# An antibody Fv against an acyl carrier protein

The target is an acyl carrier protein from Micromonospora: MSATTWPAPFEAILRRYLAAVSTDEDVPAEPLVDLGLDSLRATALLTELEKEFGVDFGDEVLDPALFSSAGHMWTVVQGLMGDSSSRAPQ

The starting Fv, numbered sequentially along each chain: VH: QVQLVQSGAEVKKPGSSVKVSCKASGYTSKRVITSWVRQAPGQGLEYLGYIFPLIGIINYNDKFKGRVTITADKSTSTAYMELSSLRSEDTAVYYCARFDLSLTEPSFDVWGQGTMVTVSS VL: DVVMTQSPLSLPVTLGQPASISCRSSQSLLDVNGNNILYWFQQRPGQSPRRLIYKASNLASGVPDRFSGSGSGTDFTLKISRVEAEDVGVYYCMQHEHNPLTFGQGTKLEIK

Co-folded model of the target and the binder:
Amino acid sequence: MSATTWPAPFEAILRRYLAAVSTDEDVPAEPLVDLGLDSLRATALLTELEKEFGVDFGDEVLDPALFSSAGHMWTVVQGLMGDSSSRAPQ
Amino acid sequence: QVQLVQSGAEVKKPGSSVKVSCKASGYTSKRVITSWVRQAPGQGLEYLGYIFPLIGIINYNDKFKGRVTITADKSTSTAYMELSSLRSEDTAVYYCARFDLSLTEPSFDVWGQGTMVTVSS
Amino acid sequence: DVVMTQSPLSLPVTLGQPASISCRSSQSLLDVNGNNILYWFQQRPGQSPRRLIYKASNLASGVPDRFSGSGSGTDFTLKISRVEAEDVGVYYCMQHEHNPLTFGQGTKLEIK
Repeated sequence: MSATTWPAPFEAILRRYLAAVSTDEDVPAEPLVDLGLDSLRATALLTELEKEFGVDFGDEVLDPALFSSAGHMWTVVQGLMGDSSSRAPQ
Repeated sequence: QVQLVQSGAEVKKPGSSVKVSCKASGYTSKRVITSWVRQAPGQGLEYLGYIFPLIGIINYNDKFKGRVTITADKSTSTAYMELSSLRSEDTAVYYCARFDLSLTEPSFDVWGQGTMVTVSS
Repeated sequence: DVVMTQSPLSLPVTLGQPASISCRSSQSLLDVNGNNILYWFQQRPGQSPRRLIYKASNLASGVPDRFSGSGSGTDFTLKISRVEAEDVGVYYCMQHEHNPLTFGQGTKLEIK
């Protein structure tokens, strides 16, 4: 189990794409498609996360498991932020 | 640089099936949706469905429910569309089109050359 | 399904004159970020469709600047400021905000 919470910027981005999650509830640990993630918008979500956290989702992390839960997605983002060979700007 | 090359024209009998291939040549990313669109002679464009292999999602136009099957083979960079129980009104040019999500402004940027499918007895 | 209605369906135009094509959707095409998920395609005779305009108003690479797109929500317009012979073909709007993807009926542009 990764961290039990994720930072506010991650949640703010994520919730824009999870239509089935009401404002007053915690994001459930369900697959993101079951929380209202539109398949057409899935890549917009990834693009926003890349910009926000300065990461690049490479081929090895791009698979269906990436969308299996918010916690798993955050774990992947967090791991990419720790990669010294990543797309760090400047 | 990227081209979508489709399989050749087909003549089919009513009640049979057709499977059209769409091979991406050149470099392509995993962030690609492959969509299928058809055009009957003298008619407009009609969406059939798409596949997004990255997340394992396939979407079908409900008008073709049960008759369209869309698949992909990642190892050959090839997508397939199969239409079953063919009727004369399925006579059309079938296009594949790529929606490349790795672009700054994703859109349908590449179309295949089209595959003519003629259904006649 | 979101219905896309184009007007006119047939558009004879004199060379060098402007042309305007309307596209109306039965539902709003604004996404969660305020973008209009509306595209314009050109299909020249005997060719595959090609992208002209993405996200309602953005000119695709390689498309002449005499083409422009405008509109928001449910009403959209494609304009050609000066029609040239190479502009003959059928123009389609398409929405990608709602599943399934839907196209307008097409507008056939001809030189009269």

All structures and binding outcomes here are computational estimates, and none has been measured.

## The heavy-chain loops around target Asp38 and Ser39

The first design makes the heavy-chain mutations I57F and P106K. Ile57 rests against target Val33 and Ser39, while Pro106 has no lasting contact. Is this variant predicted to be the better binder?

Yes, predicted far better, and it becomes the parent sequence. Heavy-chain Phe57 packs against target Asp38, and Lys106 stays off the target. Heavy-chain Ile55 also reaches Asp38, while Tyr50 and Leu101 close in on target Ser39. The aromatic ring may seat this patch more snugly, though an indirect effect of P106K cannot be excluded.

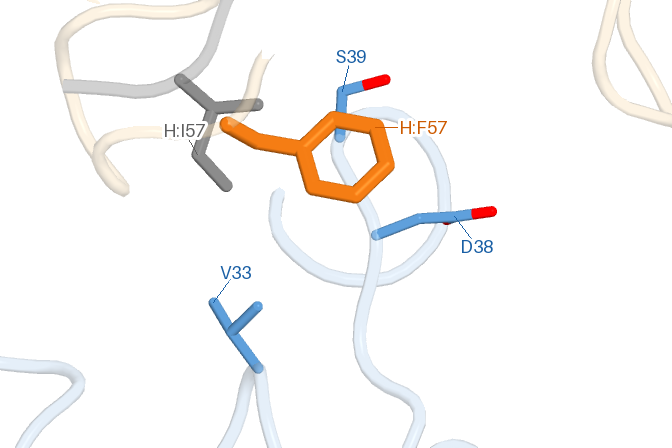
Heavy-chain I57F, with the old side chain gray, the new one orange, and target Val33, Asp38 and Ser39 blue. The close-ups each come from a single predicted structure, whose polar contacts are dashed; the text goes by what most predictions agree on, which may be fewer bonds.

The next design combines heavy-chain S29K, I33E and I55M with light-chain V32I. Heavy-chain Ser29 has no steady contact, Ile33 grazes target Ser39, and Ile55 meets target Val33, Asp38, Ala42 and Phe67. Light-chain Val32 lies against target Tyr17. Would these mutations be a step backward?

No, a predicted step forward, and all four join the parent sequence. Heavy-chain Glu33 hydrogen-bonds to target Ser39, Met55 adds target Leu37, and Lys29 stays free. Light-chain Ile32 adds packing and a backbone hydrogen bond with target Arg16, and light-chain Asn99 gains a hydrogen bond to target Asp38. Giving the serine a polar partner plausibly helps, but no mutation is tested alone.

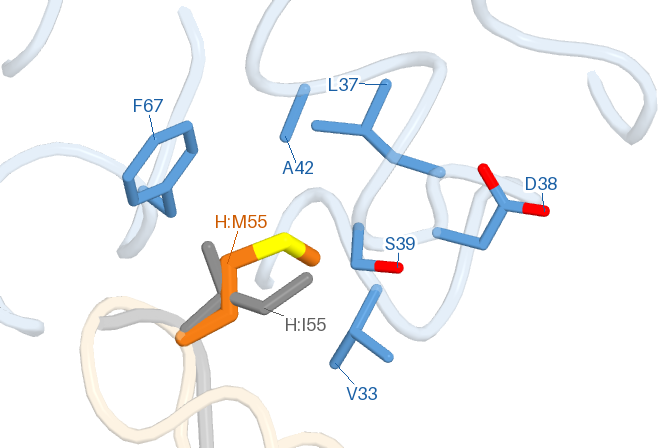
Heavy-chain I55M among target Val33, Leu37, Asp38, Ala42 and Phe67.

## Heavy-chain CDR-H1 and light-chain CDR-L3

Heavy-chain Arg31 lies along target Thr43 and Leu46, forms a salt bridge with Glu50 and hydrogen-bonds to the backbone of target Phe57. Light-chain Glu97 holds target Arg41 by a salt bridge and a backbone hydrogen bond. How would you characterise the impact of heavy-chain R31L with light-chain E97L on the bound state?

The modelled bound state is greatly destabilised. Heavy-chain Leu31 keeps only Thr43, and light-chain Leu97 only the backbone bond. The binder shifts, and target Asp38 loses heavy-chain Phe57 and light-chain Asn99. Leucine probably cannot replace the polar side chain at one or both sites.

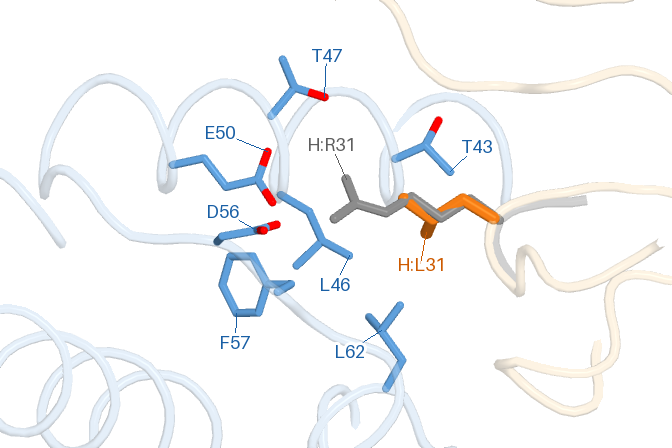
Heavy-chain R31L with target Thr43, Leu46, Glu50 and Phe57.

Light-chain His96 only brushes target Ser39, Leu40 and Arg41, while light-chain Asn99 hydrogen-bonds to target Asp38. Is the light-chain H96I and N99R variant predicted to bind better?

No, predicted far worse, with no reliable placement on the target. Arginine might seem a natural partner for aspartate, but it may be too long here. Losing the histidine could also be responsible.

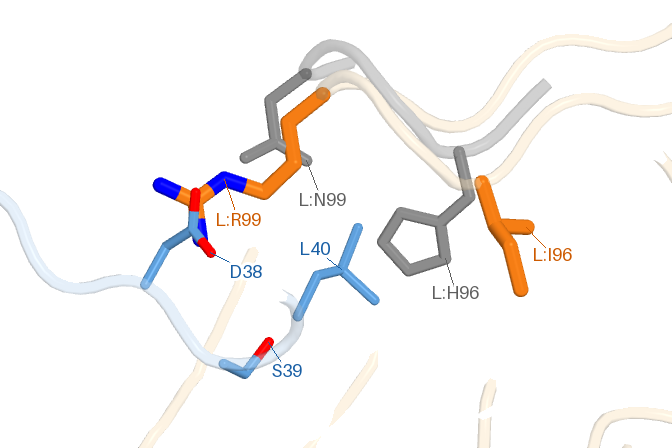
Light-chain N99R and H96I beside target Asp38, Ser39 and Leu40.

Heavy-chain Lys30 lies against target Asp59 and Leu62 and hydrogen-bonds to their backbones. Would heavy-chain K30Y be a step backward, together with light-chain H96Q and N99R at the sites facing target Asp38 to Arg41?

Yes, predicted binding worsens sharply, and no dependable pose emerges. Tyrosine probably cannot reproduce the lysine's backbone bonds, although N99R, shared with the previous design, may be enough to explain the loss.

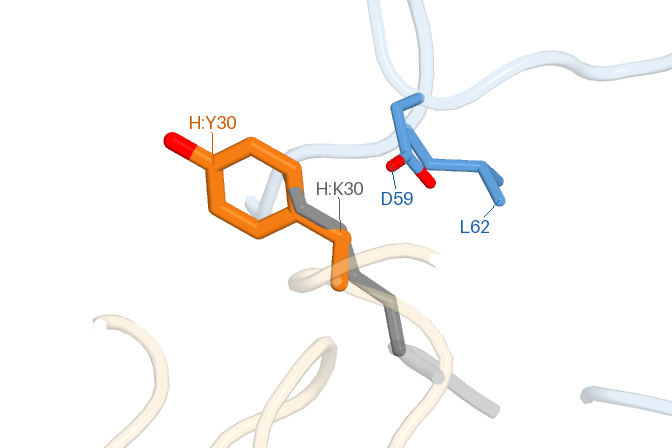
Heavy-chain K30Y beside target Asp59 and Leu62.

## Along the target helix from Ser39 to Glu50

Another design makes heavy-chain R31D, Y50N, F57L and S102N. Arg31 pairs with target Glu50, Tyr50 hydrogen-bonds to target Ser39, Phe57 covers target Val33 and Asp38, and Ser102 skims target Thr43. What is the impact on the bound state?

It is predicted to be strongly destabilised, leaving the pose uncertain. Aspartate may repel Glu50, and removing both aromatic rings probably loosens the packing around Asp38 and Ser39.

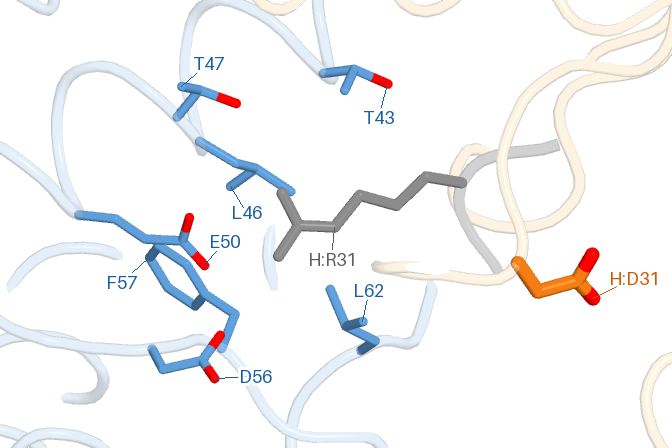
Heavy-chain R31D with target Thr43, Leu46, Glu50 and Asp56.

Heavy-chain R31W and F52Y replace the arginine paired with target Glu50 and a phenylalanine resting on target Ser39. Is this variant predicted to be the better binder?

No, predicted much worse, with no trustworthy contacts to inspect. Tryptophan offers bulk but no positive charge, so the lost salt bridge is a likely cause. The added tyrosine hydroxyl could also crowd Ser39.

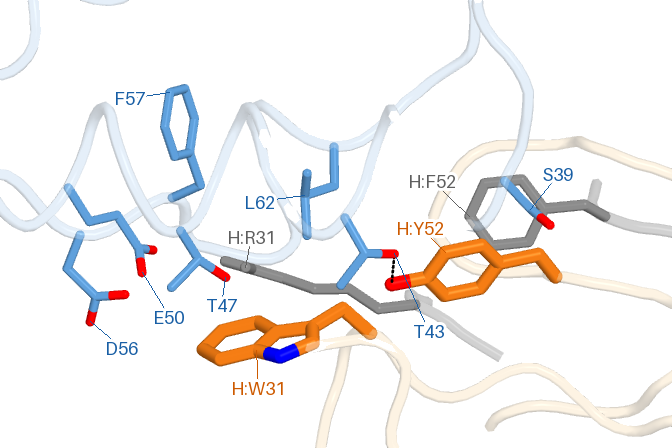
Heavy-chain R31W and F52Y with target Ser39, Thr43 and Glu50.

Heavy-chain Lys30 grips the target backbone at Asp59 and Leu62, Glu33 bonds to target Ser39, and Leu101 covers target Ser39, Leu40 and Thr43. Light-chain Glu97 pairs with target Arg41. Would heavy-chain K30S, E33Q and L101Y with light-chain E97N be a step backward?

Yes, computed binding worsens greatly. Heavy-chain Ser30 and Gln33 make no steady contact, Tyr101 just grazes Thr43, and light-chain Asn97 hardly reaches Arg41. Heavy-chain Arg31 gains target Leu62 but loses its bond to the target backbone. Several anchors seem to loosen together.

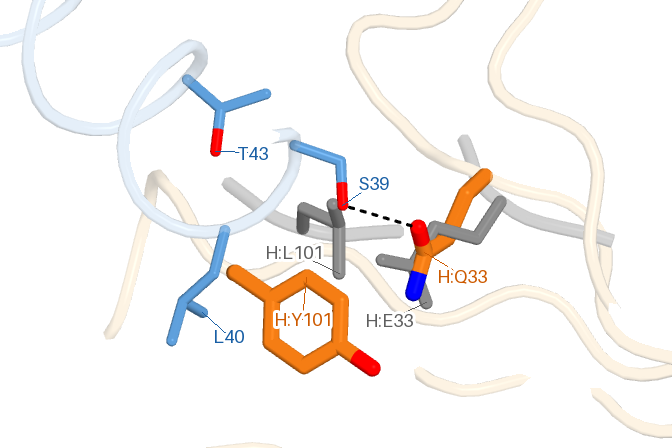
Heavy-chain L101Y and E33Q beside target Ser39, Leu40 and Thr43.

Heavy-chain Phe52 touches target Ser39, heavy-chain Phe57 covers target Val33 and Asp38, and heavy-chain Leu103 brushes target Leu40. How would you characterise the impact of F52S, F57S and L103I at these sites?

The predicted complex is greatly destabilised. Heavy-chain Ser57 gains a hydrogen bond to target Ser39, but Ser52 scarcely reaches it and Ile103 has no lasting contact. Heavy-chain Glu33 loses its bond to Ser39, and Leu101 its packing there. The new bond apparently cannot make up for the missing rings.

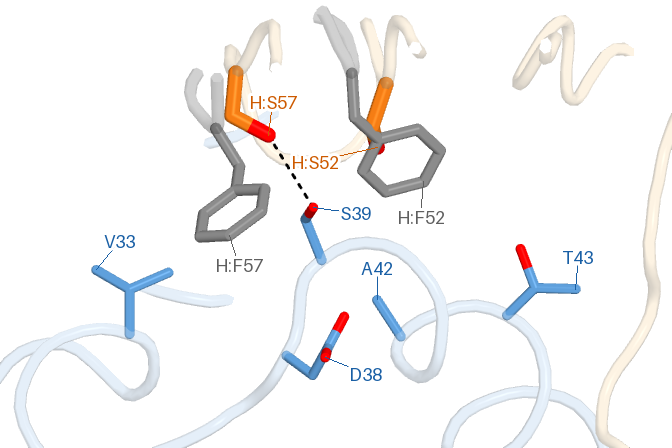
Heavy-chain F57S and F52S with target Val33, Asp38 and Ser39.

## The patches at target Phe67, Tyr17 and Arg41

Heavy-chain Met55 nestles among target Val33, Leu37, Asp38, Ala42 and Phe67. Light-chain Ile32 meets target Arg16 and Tyr17, and light-chain Glu97 pairs with target Arg41. Is heavy-chain M55L with light-chain I32W and E97W predicted to bind better?

No, predicted worse. Heavy-chain Leu55 gives up Val33 and Ala42. Light-chain Trp32 keeps the packing without the backbone bond, and Trp97 trades the salt bridge for packing on target Arg41 and Ala44. Light-chain Asn33 loses its hydrogen bonds to Arg16 and Tyr17, suggesting that a bulky neighbour disturbs it.

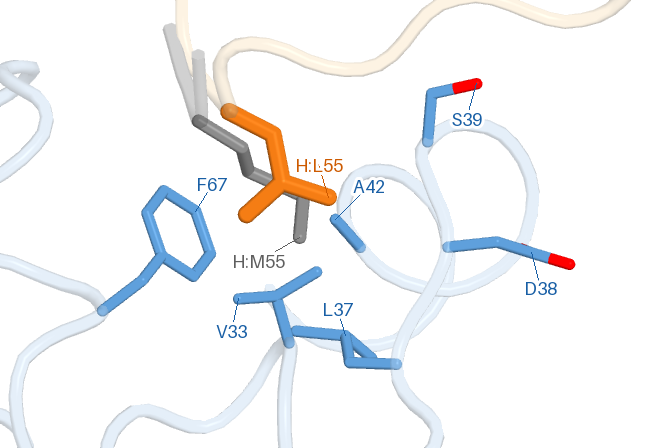
Heavy-chain M55L among target Val33, Leu37, Asp38, Ala42 and Phe67.

The same residues, facing target Phe67, Tyr17 and Arg41 respectively, now receive heavy-chain M55I and light-chain I32V and E97Q. Would this be a step backward?

No, a step forward in predicted binding, and this becomes the parent sequence. Heavy-chain Ile55 touches target Asp38, Ala42 and Phe67, and light-chain Val32 rests on target Arg16 and Tyr17. Light-chain Gln97 keeps the backbone bond to Arg41 and replaces the salt bridge with a hydrogen bond, so charge appears dispensable there. The other two mutations restore starting residues, and the contacts do not clearly explain the gain.

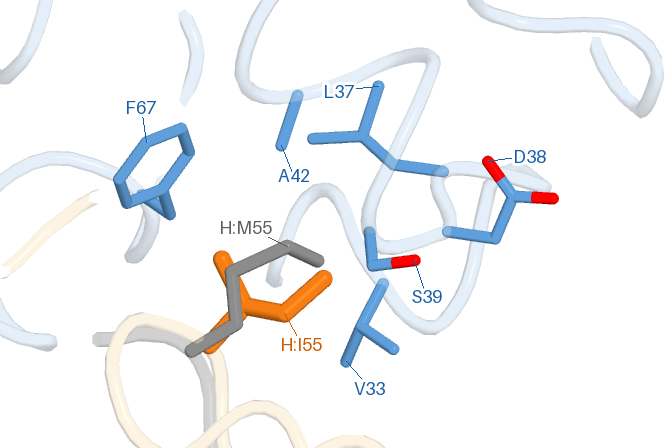
Heavy-chain M55I among target Val33, Leu37, Asp38, Ala42 and Phe67.

## Around target Ser39 and Leu62

Heavy-chain Glu33 hydrogen-bonds to target Ser39, and heavy-chain Leu101 lies over target Ser39 and Thr43. What impact do E33Q and L101N have on the bound state?

It is severely destabilised in the prediction, with no convincing pose. A neutral amide may be a weaker partner for the serine than a carboxylate, and asparagine offers less nonpolar surface than leucine.

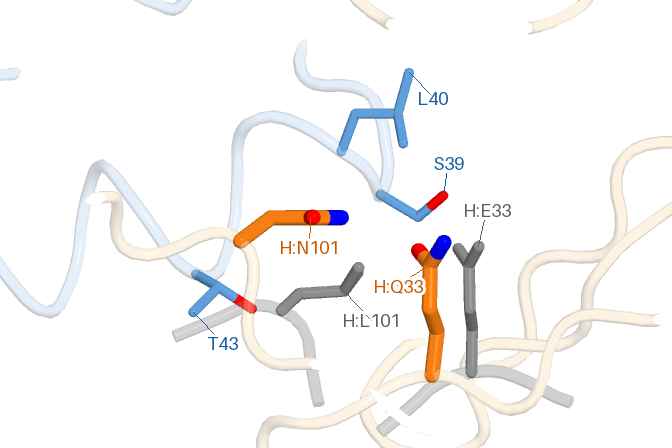
Heavy-chain L101N and E33Q beside target Ser39, Leu40 and Thr43.

Heavy-chain Arg31 pairs with target Glu50, and heavy-chain Leu54 fits against target Leu62, Asp63 and Phe67. Light-chain Ile37 touches target Leu40, and light-chain Gln97 bonds to target Arg41. Is heavy-chain R31H and L54T with light-chain I37T and Q97R predicted to be the better binder?

No, predicted far worse, and its position is unresolved. Histidine probably falls short of Glu50, the threonines reduce hydrophobic surface, and the new arginine may repel Arg41. Their effects cannot be separated.

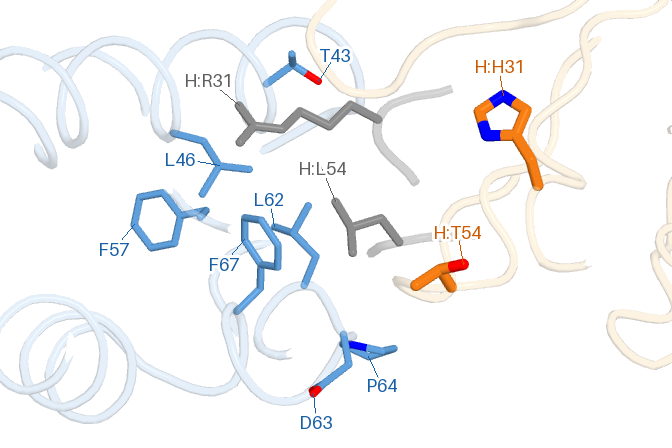
Heavy-chain L54T and R31H, overlaid on the parent's pose, with target Thr43, Leu46, Leu62, Asp63 and Phe67.

Heavy-chain E33I, T34I and F57M replace a glutamate bonded to target Ser39, a threonine with no steady contact, and a ring resting on target Asp38. Would they be a step backward?

Yes, expected binding worsens greatly, with no reliable pose. Losing both the hydrogen bond and the ring may contribute. However, the starting design docks with heavy-chain Ile33, so that residue alone is an incomplete explanation.

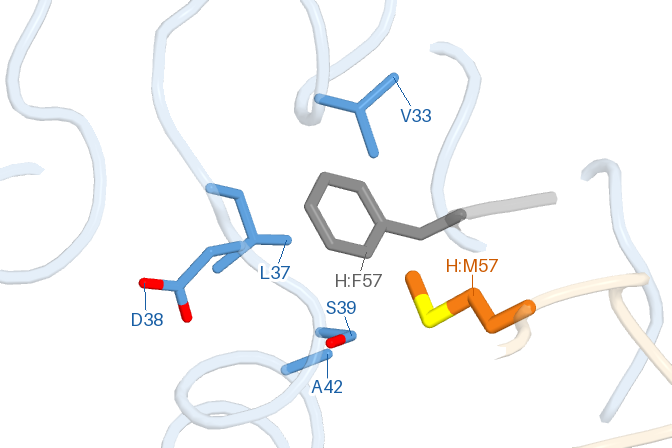
Heavy-chain F57M with target Val33, Leu37, Asp38 and Ser39.

Heavy-chain Lys30 holds target Asp59 and Leu62, heavy-chain Glu33 bonds to target Ser39, and light-chain His96 skims target Ser39 to Arg41. How would you characterise the impact of heavy-chain K30R and E33R with light-chain H96V?

The computed bound state is strongly destabilised, and its geometry is uncertain. E33R, which swaps a hydrogen-bond acceptor for a long, positive donor, is a plausible cause, though either other mutation could contribute.

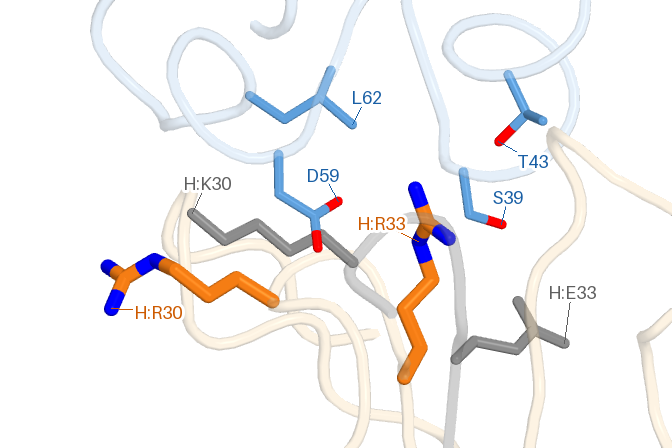
Heavy-chain K30R and E33R, overlaid on the parent's pose, with target Ser39, Thr43, Asp59 and Leu62.

## The whole interface

The best design is the one produced by heavy-chain M55I with light-chain I32V and E97Q: VH: QVQLVQSGAEVKKPGSSVKVSCKASGYTKKRVETSWVRQAPGQGLEYLGYIFPLIGFINYNDKFKGRVTITADKSTSTAYMELSSLRSEDTAVYYCARFDLSLTEKSFDVWGQGTMVTVSS VL: DVVMTQSPLSLPVTLGQPASISCRSSQSLLDVNGNNILYWFQQRPGQSPRRLIYKASNLASGVPDRFSGSGSGTDFTLKISRVEAEDVGVYYCMQHQHNPLTFGQGTKLEIK

It differs from the start by heavy-chain S29K, I33E, I57F and P106K and light-chain E97Q. Its predicted binding is far better than the start's, and its interface is modelled with moderate confidence.

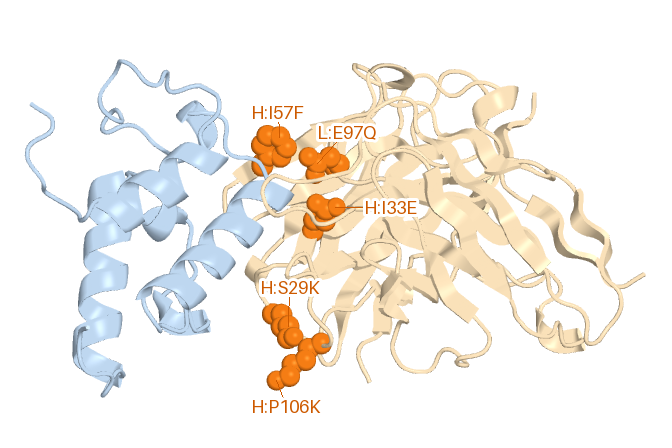
The final complex, with the target pale blue, the binder pale orange, and side chains that differ from the start as orange spheres.

The predictions favor surrounding target Asp38 and Ser39 with aromatic rings at heavy-chain 50, 52 and 57, and with hydrogen-bond partners in heavy-chain Glu33 and light-chain Asn99. They also favor long, positive side chains in heavy-chain Lys30 and Arg31, which reach the target backbone and Glu50.

Aliphatic residues suit heavy-chain 54 and 55 against target Phe67, heavy-chain 101 against target Thr43, and light-chain 32 and 37 against target Tyr17 and Leu40. At light-chain 97, a neutral glutamine appears sufficient for target Arg41.

The predictions disfavor designs that remove the central rings, replace heavy-chain Lys30, Arg31 or Glu33, or put tryptophan or arginine into the light-chain contact sites tried. Because every design changes several residues, these preferences are inferred from combinations.